Tuning a nanobody against a Vibrionales OmpR/PhoB-type domain

The starting design is a nanobody of 117 residues: QLQLVESGGGLVQAGGSMRLSCAASGFTNIVAIGWHRQAPGKQRELVAKIISVLPIYDDSVKGRFTISRDNTKNTVYLQMNSLKVEDTAVYYCAAAQNRYLKLSKYWGQGTQVTVSS

Its target is an OmpR/PhoB-type domain-containing protein from Vibrionales, possibly just one domain of it: MNHTIDFSGLLIDTNSRTITNQQGNRIALRPQVLSVLCLLVENIGKPITKEHIIDVCWDGELSSPHALANVIYNLRNVFARLRTPHIQILTVTKFGYALSIKEGVLV

Numbering runs sequentially along each chain and follows no antibody scheme. Every structure and binding effect described here is a computed prediction, not a measurement.

The nanobody sits on the target with all three of its binding loops, the CDRs. In CDR1, Val31 rests against target Leu39, Glu42 and Asn43. CDR2 lays Ile51, Val53 and Leu54 on a largely nonpolar surface, while its Lys49 and Ser52 form hydrogen bonds. In CDR3, Asn98, Leu103 and Lys105 meet target Asn43, His52 and Asp55, respectively. Each trial makes swaps in the running best nanobody, initially this design, and is compared with it.

Trial 1. Q: What does p.Leu101Tyr do in CDR3? A: It is predicted to be neutral. The leucine only grazes target Pro47 and Phe95, whereas the tyrosine lies against target Lys46 and Pro47. Closer contact with this target loop brings no evident gain, and the swap is not kept.

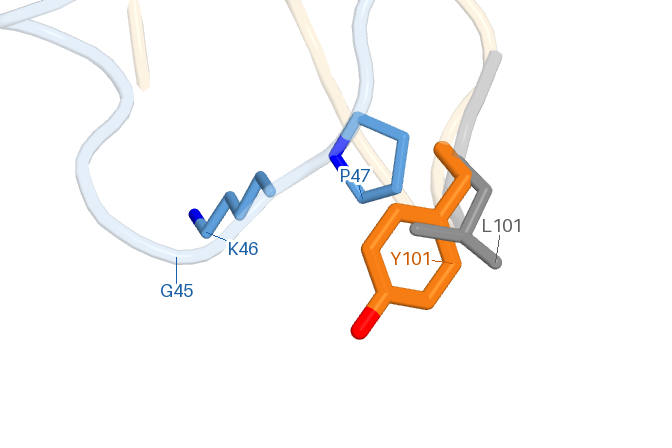
The p.Leu101Tyr swap beside target Lys46 and Pro47, with the old side chain gray, the new one orange and target residues blue. Each close-up shows one of several predicted models, with close polar atoms joined by dashes; some don't hold up in repeat predictions, and the text doesn't count them.

Trial 2. Q: How do p.Ser52Arg and p.Val53Tyr fare together in CDR2? A: Predicted affinity falls. Arg52 replaces the serine's hydrogen bond to target Glu42 with a salt bridge and also bonds to target Ser35. The valine lies on target His3 and Ile5, but the tyrosine occupies the patch previously covered by binder Leu54. The nanobody shifts, and its Lys49 loses a hydrogen bond to the target Val56 backbone. This rearrangement may cost more than the new contacts repay.

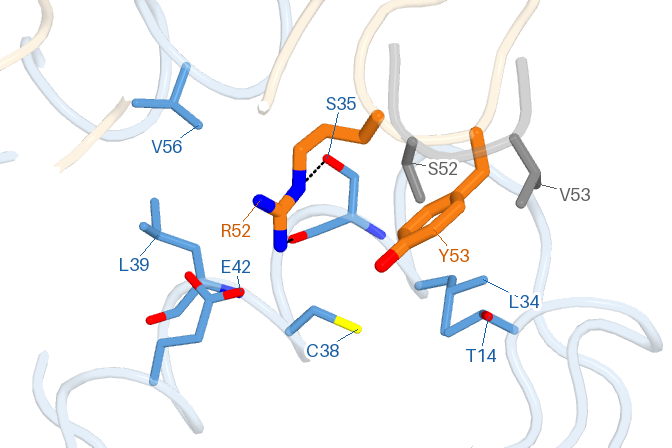
The p.Ser52Arg and p.Val53Tyr swaps near target Ser35, Cys38 and Glu42, with the old binder laid onto the new pose.

Trial 3. Q: What happens with p.Ile51Phe in CDR2 and p.Lys105Asn in CDR3? A: The variant is expected to be a much weaker binder, and it cannot be placed reliably on the target. Binder Ile51 normally nestles against target Cys38, Leu39 and Val56, where a rigid ring may fit poorly. Neutral asparagine also cannot preserve the lysine's salt bridge to target Asp55. Either swap could be responsible.

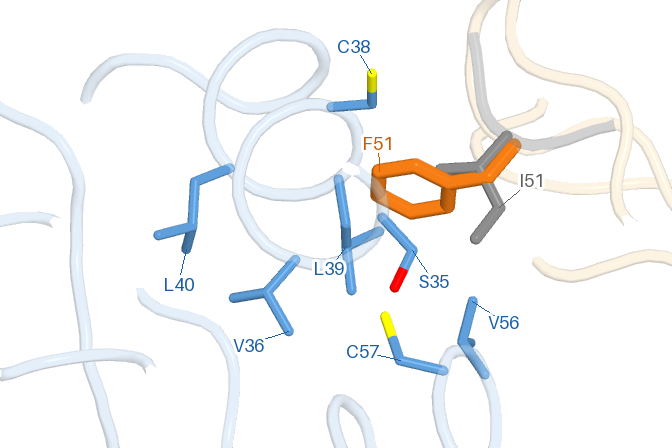
The p.Ile51Phe swap, overlaid on the earlier pose, near target Cys38, Leu39 and Val56.

Trial 4. Q: What about one swap per loop, p.Ile30Met, p.Ile51Leu and p.Leu103Ser? A: This design comes out far behind in the prediction, with its placement uncertain. Binder Ile30 scarcely reaches target Glu42, so the other swaps seem likelier causes. Leucine branches differently from the well-packed binder Ile51, and serine removes the side chain that binder Leu103 rests on target His52.

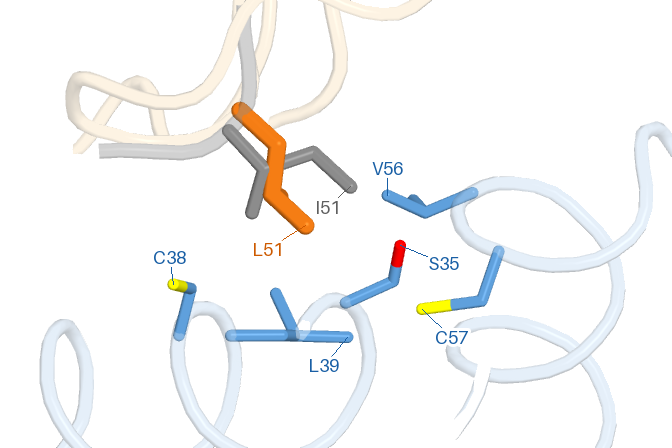
The p.Ile51Leu swap among target Cys38, Leu39 and Val56.

Trial 5. Q: How does the design respond to p.Ser52His, p.Leu54Val and p.Leu103Phe? A: Predicted affinity falls sharply, and no dependable pose emerges. Binder Leu54 ordinarily covers target Thr14, Leu34, Ser35 and Cys38, a mostly helical patch that valine may be too short to span. The other swaps put rings beside target Glu42 and His52, so the blame cannot be assigned.

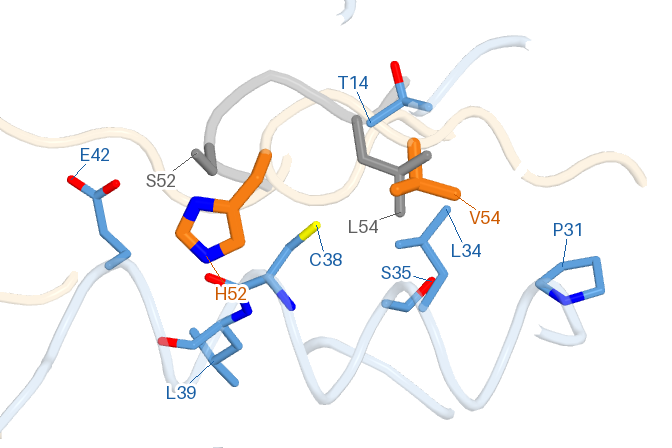
The p.Ser52His and p.Leu54Val swaps with target Leu34, Cys38 and Glu42.

Trial 6. Q: What follows from p.Val31Asn and p.Leu54Ser? A: The pair is predicted to be strongly deleterious. Both original side chains pack against the target, the valine at Leu39 and the leucine around Leu34 and Cys38. The new contacts are uncertain, but polar groups are costly to bury without partners and probably suit these surfaces poorly.

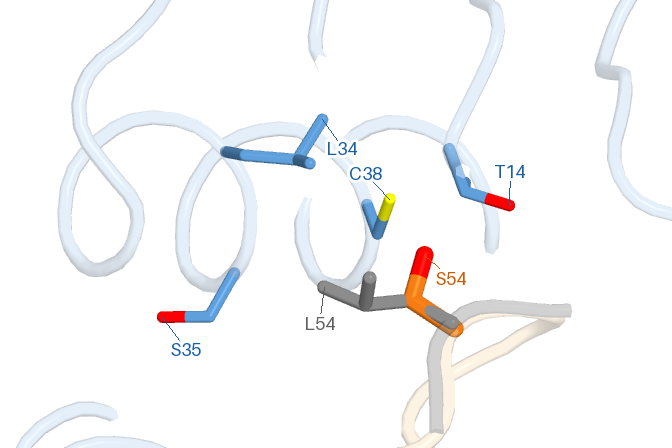
The p.Leu54Ser swap, overlaid on the earlier pose, beside target Thr14, Leu34, Ser35 and Cys38.

Trial 7. Q: Where do p.Ile51Val and p.Leu54Val leave the design? A: It lands far behind in the prediction, without a trustworthy pose. Both side chains remain nonpolar, but each loses a carbon where the originals flank target Cys38. Hydrophobic character alone appears insufficient for at least one of them.

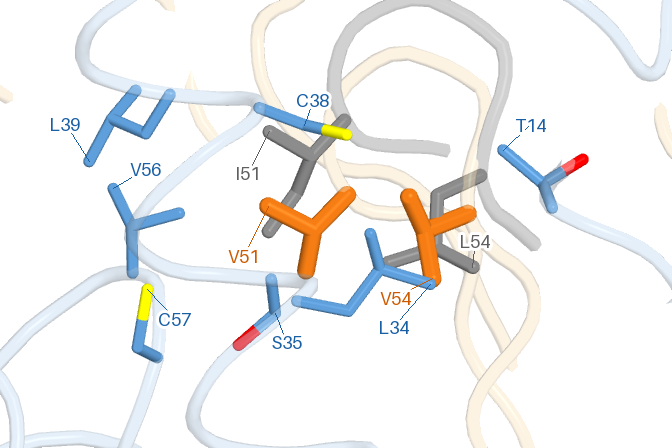
The p.Ile51Val and p.Leu54Val swaps around target Leu34, Cys38 and Val56.

Trial 8. Q: What is the effect of p.Asn29Tyr and p.Val31Trp in CDR1, plus p.Leu101Asn? A: A much weaker binder is expected, with no clear docking position. Binder Asn29 and Leu101 only skim the target, whereas Val31 fits against target Leu39, Glu42 and Asn43. Crowding by tryptophan is a plausible cause, though it is not tested alone.

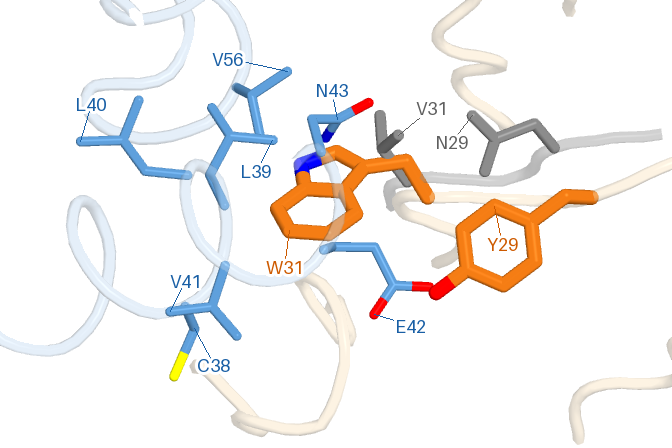
The p.Asn29Tyr and p.Val31Trp swaps, overlaid on the earlier pose, near target Leu39, Glu42 and Asn43.

Trial 9. Q: How do p.Lys102Asn and p.Lys105Arg fare in CDR3? A: Predicted affinity rises, and both enter the running best. Binder position 102 hardly meets target His52 with either residue. Arg105 keeps the salt bridge to target Asp55 and adds a hydrogen bond to its backbone. Arginine's broad charged tip can serve several acceptors at once, which may explain the gain, although the swaps are not separated.

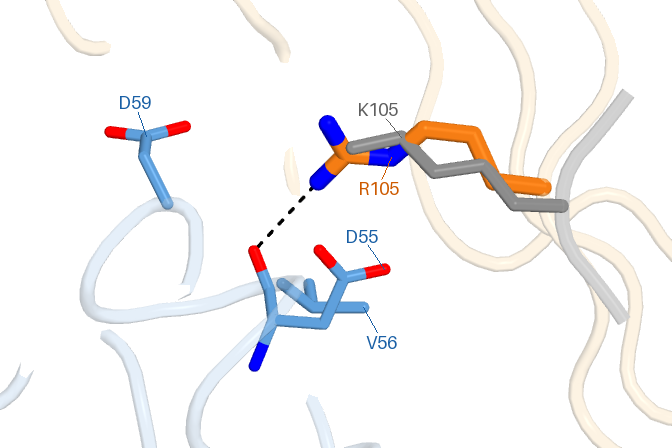
The p.Lys105Arg swap beside target Asp55, Val56 and Asp59.

Trial 10. Q: What happens with p.Asn29Tyr, p.Val53Ser and p.Arg105His? A: Together they are predicted to be highly deleterious, and the pose is unresolved. Binder Asn29 has little contact to lose, but serine offers less nonpolar surface than valine to target His3 and Ile5. Histidine, shorter and mostly uncharged, is also unlikely to reproduce arginine's bonds to target Asp55.

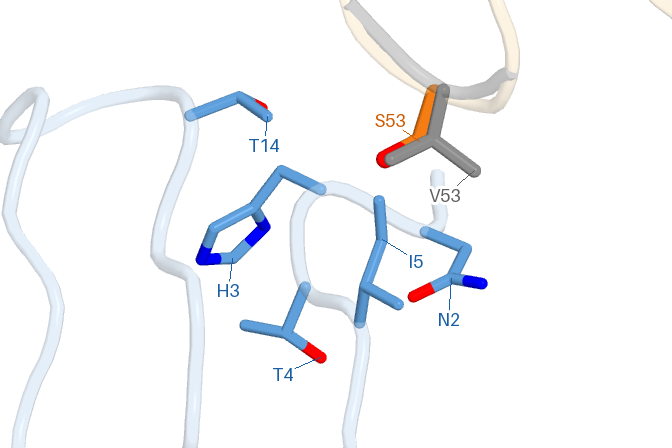
The p.Val53Ser swap, overlaid on the earlier pose, next to target His3 and Ile5.

Trial 11. Q: What does p.Ile51Val do alone? A: Predicted affinity drops steeply, leaving no reliable pose. This time a single swap is responsible. The isoleucine contacts target Cys38, Leu39 and Val56, bridging two helical segments, and its one extra carbon seems necessary to fill the space between them.

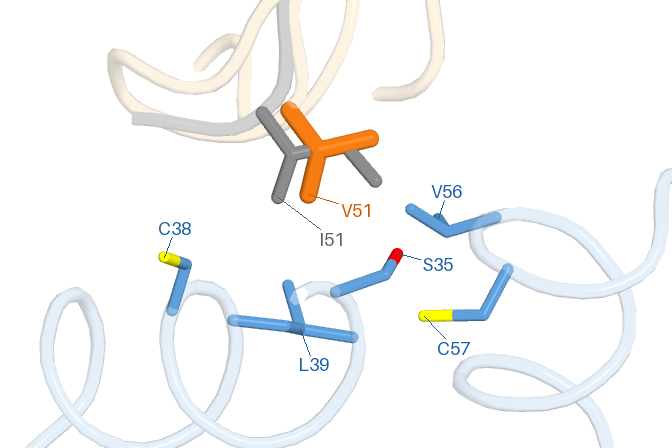
The p.Ile51Val swap facing target Cys38, Leu39 and Val56.

Trial 12. Q: What comes of p.Ser52Arg, p.Leu101Trp and p.Arg105Lys? A: The variant is expected to be a far weaker binder, and its contacts cannot be established. It replaces the small hydrogen-bond partner of target Glu42, enlarges a leucine now resting on target Lys46, and removes the arginine that reaches the target Asp55 backbone. Any of these may contribute.

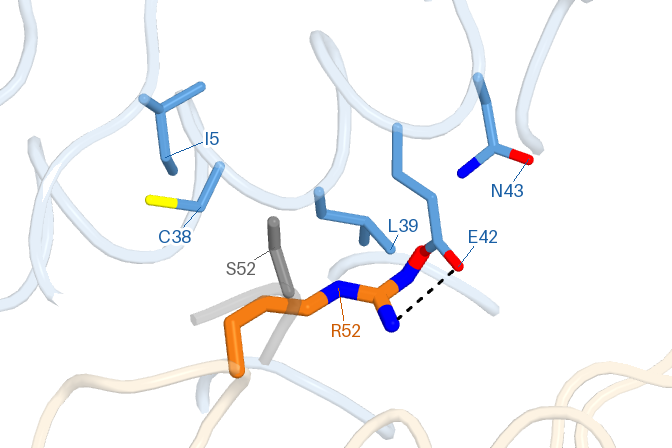
The p.Ser52Arg swap near target Cys38, Glu42 and Asn43.

Trial 13. Q: How does the design respond to p.Pro55Glu in CDR2? A: It comes out ahead in the prediction and becomes the running best. Neither residue makes lasting contact with the target. Elsewhere, binder Arg105 settles against target Asp55, while binder Leu103 loses its backbone hydrogen bond to target His52. These contacts do not readily explain the gain. Removing proline's backbone constraint might help the loop adjust.

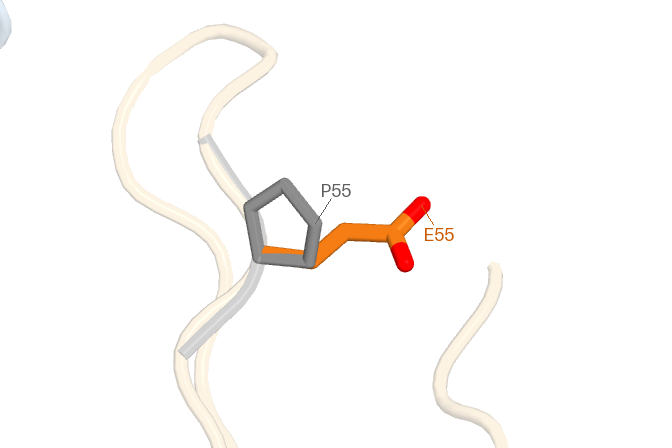
The p.Pro55Glu swap, with no target residue near enough to be drawn.

Trial 14. Q: What is the effect of p.Leu54Tyr? A: It is predicted to be strongly deleterious, and no convincing pose results. The leucine's patch, target Thr14, Leu34, Ser35 and Cys38, appears to prefer a branched aliphatic side chain to a larger, flat ring carrying a hydroxyl.

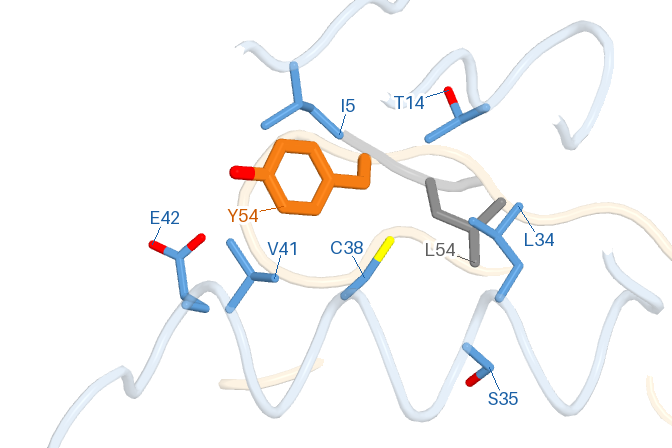
The p.Leu54Tyr swap among target Thr14, Leu34, Ser35 and Cys38.

Trial 15. Q: What if p.Leu54Tyr comes with p.Ser104Asp in CDR3? A: Predicted affinity again falls a long way, with the placement in doubt. Binder Ser104 merely brushes target His52. Replacing the leucine that covers target Leu34 and Cys38 is probably enough to explain the result, so little can be learned about the aspartate.

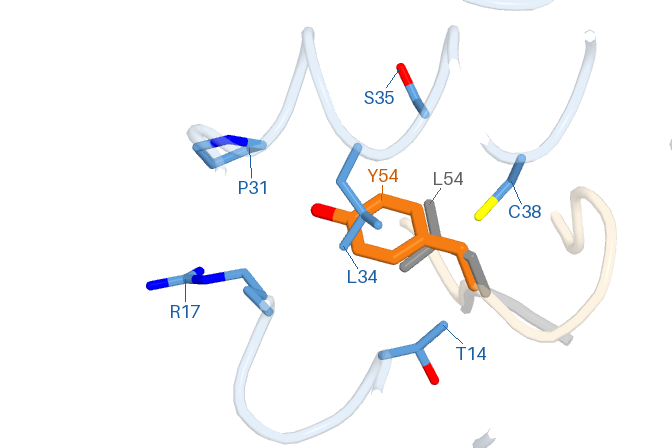
The p.Leu54Tyr swap, overlaid on the earlier pose, near target Thr14, Arg17, Leu34 and Cys38.

Trial 16. Q: What does p.Asn98Arg do in CDR3? A: Predicted affinity is about unchanged, and the running best stays. In that design, binder Asn98 only lightly touches target Asn43 and nearby residues. Arginine reaches farther, hydrogen bonding to target Asn43 and the Pro47 backbone and lying along target Lys46. The cost of ordering a long, charged side chain may offset these contacts.

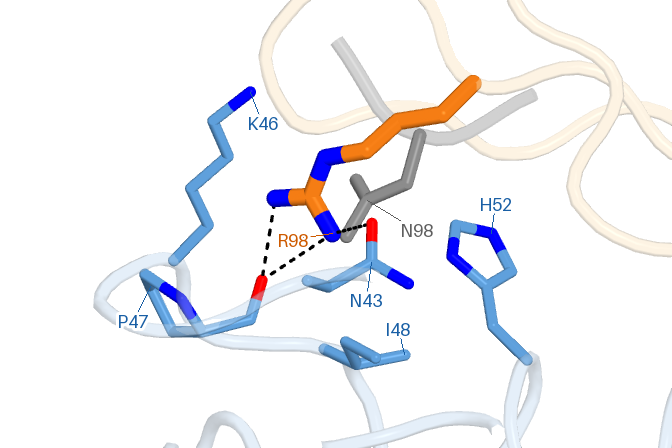
The p.Asn98Arg swap beside target Asn43, Lys46 and Pro47.

Trial 17. Q: How do p.Leu54Tyr, p.Ala96Val and p.Asn98Arg fare together? A: They come out far behind in the prediction. In CDR3, Val96 packs against target Val56, and Arg98 bonds to target Asn43 and Pro47, though near the like charge of target Lys46. Binder Tyr54 touches the same target residues as the leucine, so the contacts do not clearly explain the loss. Trial 14 nevertheless makes tyrosine the main suspect.

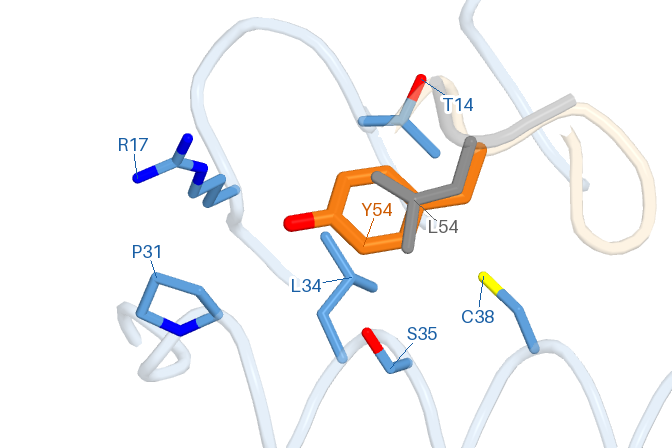
The p.Leu54Tyr swap with target Thr14, Leu34, Ser35 and Cys38.

Trial 18. Q: How do p.Ala96Val, p.Asn98Arg and p.Ser104Asp fare together? A: The variant is expected to be a much stronger binder, and all three are kept. Valine presses against target Val56, which alanine hardly reaches. Arginine bonds to target Asn43 and the Pro47 backbone despite nearby target Lys46, while aspartate makes no steady contact. Binder Leu103 regains its hydrogen bond to target His52, and binder Arg105 loses some packing against target Asp55. Since p.Asn98Arg alone is neutral in the prediction, the gain probably needs at least one of its companions, with valine's packing a plausible contributor.

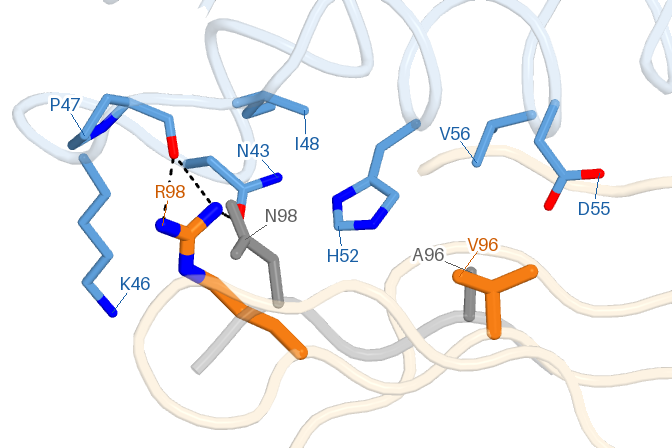
The p.Ala96Val and p.Asn98Arg swaps near target Asn43, Lys46, Pro47 and Val56.

The best design overall comes from trial 18 and is far ahead of the start in the prediction, with a confidently modelled interface. It carries p.Pro55Glu, p.Ala96Val, p.Asn98Arg, p.Lys102Asn, p.Ser104Asp and p.Lys105Arg.

Its sequence is: QLQLVESGGGLVQAGGSMRLSCAASGFTNIVAIGWHRQAPGKQRELVAKIISVLEIYDDSVKGRFTISRDNTKNTVYLQMNSLKVEDTAVYYCAAVQRRYLNLDRYWGQGTQVTVSS

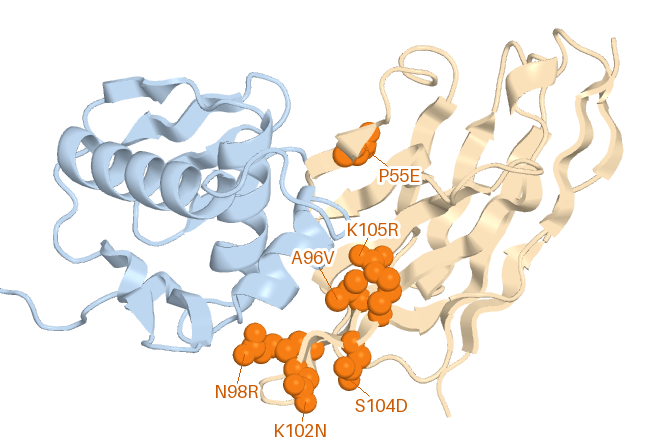
The whole final complex, with the target pale blue, the binder pale orange and side chains that differ from the start as orange spheres.

For this target, the predictions favor a closely fitted aliphatic core. Binder Ile51 lies on target Cys38, Leu39 and Val56, and binder Leu54 on target Thr14, Leu34, Ser35 and Cys38. Binder Val31 and Val53 extend that surface, while binder Ser52 and Lys49 hydrogen bond to target Glu42 and the Val56 backbone, respectively.

The predicted gains come from around this core. They favor a nanobody with valine at 96 against target Val56, arginine at 98 toward target Asn43 and Pro47, and arginine at 105 on target Asp55, although each improves the prediction only as part of a group. Binder Leu103 stays on target His52, and glutamate at binder position 55 is favored without steady contact.

The predictions argue most directly against valine at binder position 51 and tyrosine at 54. Combined swaps also caution against other changes of size, shape or polarity at binder positions 31 and 51 through 54, and against giving up the positive charge at 105.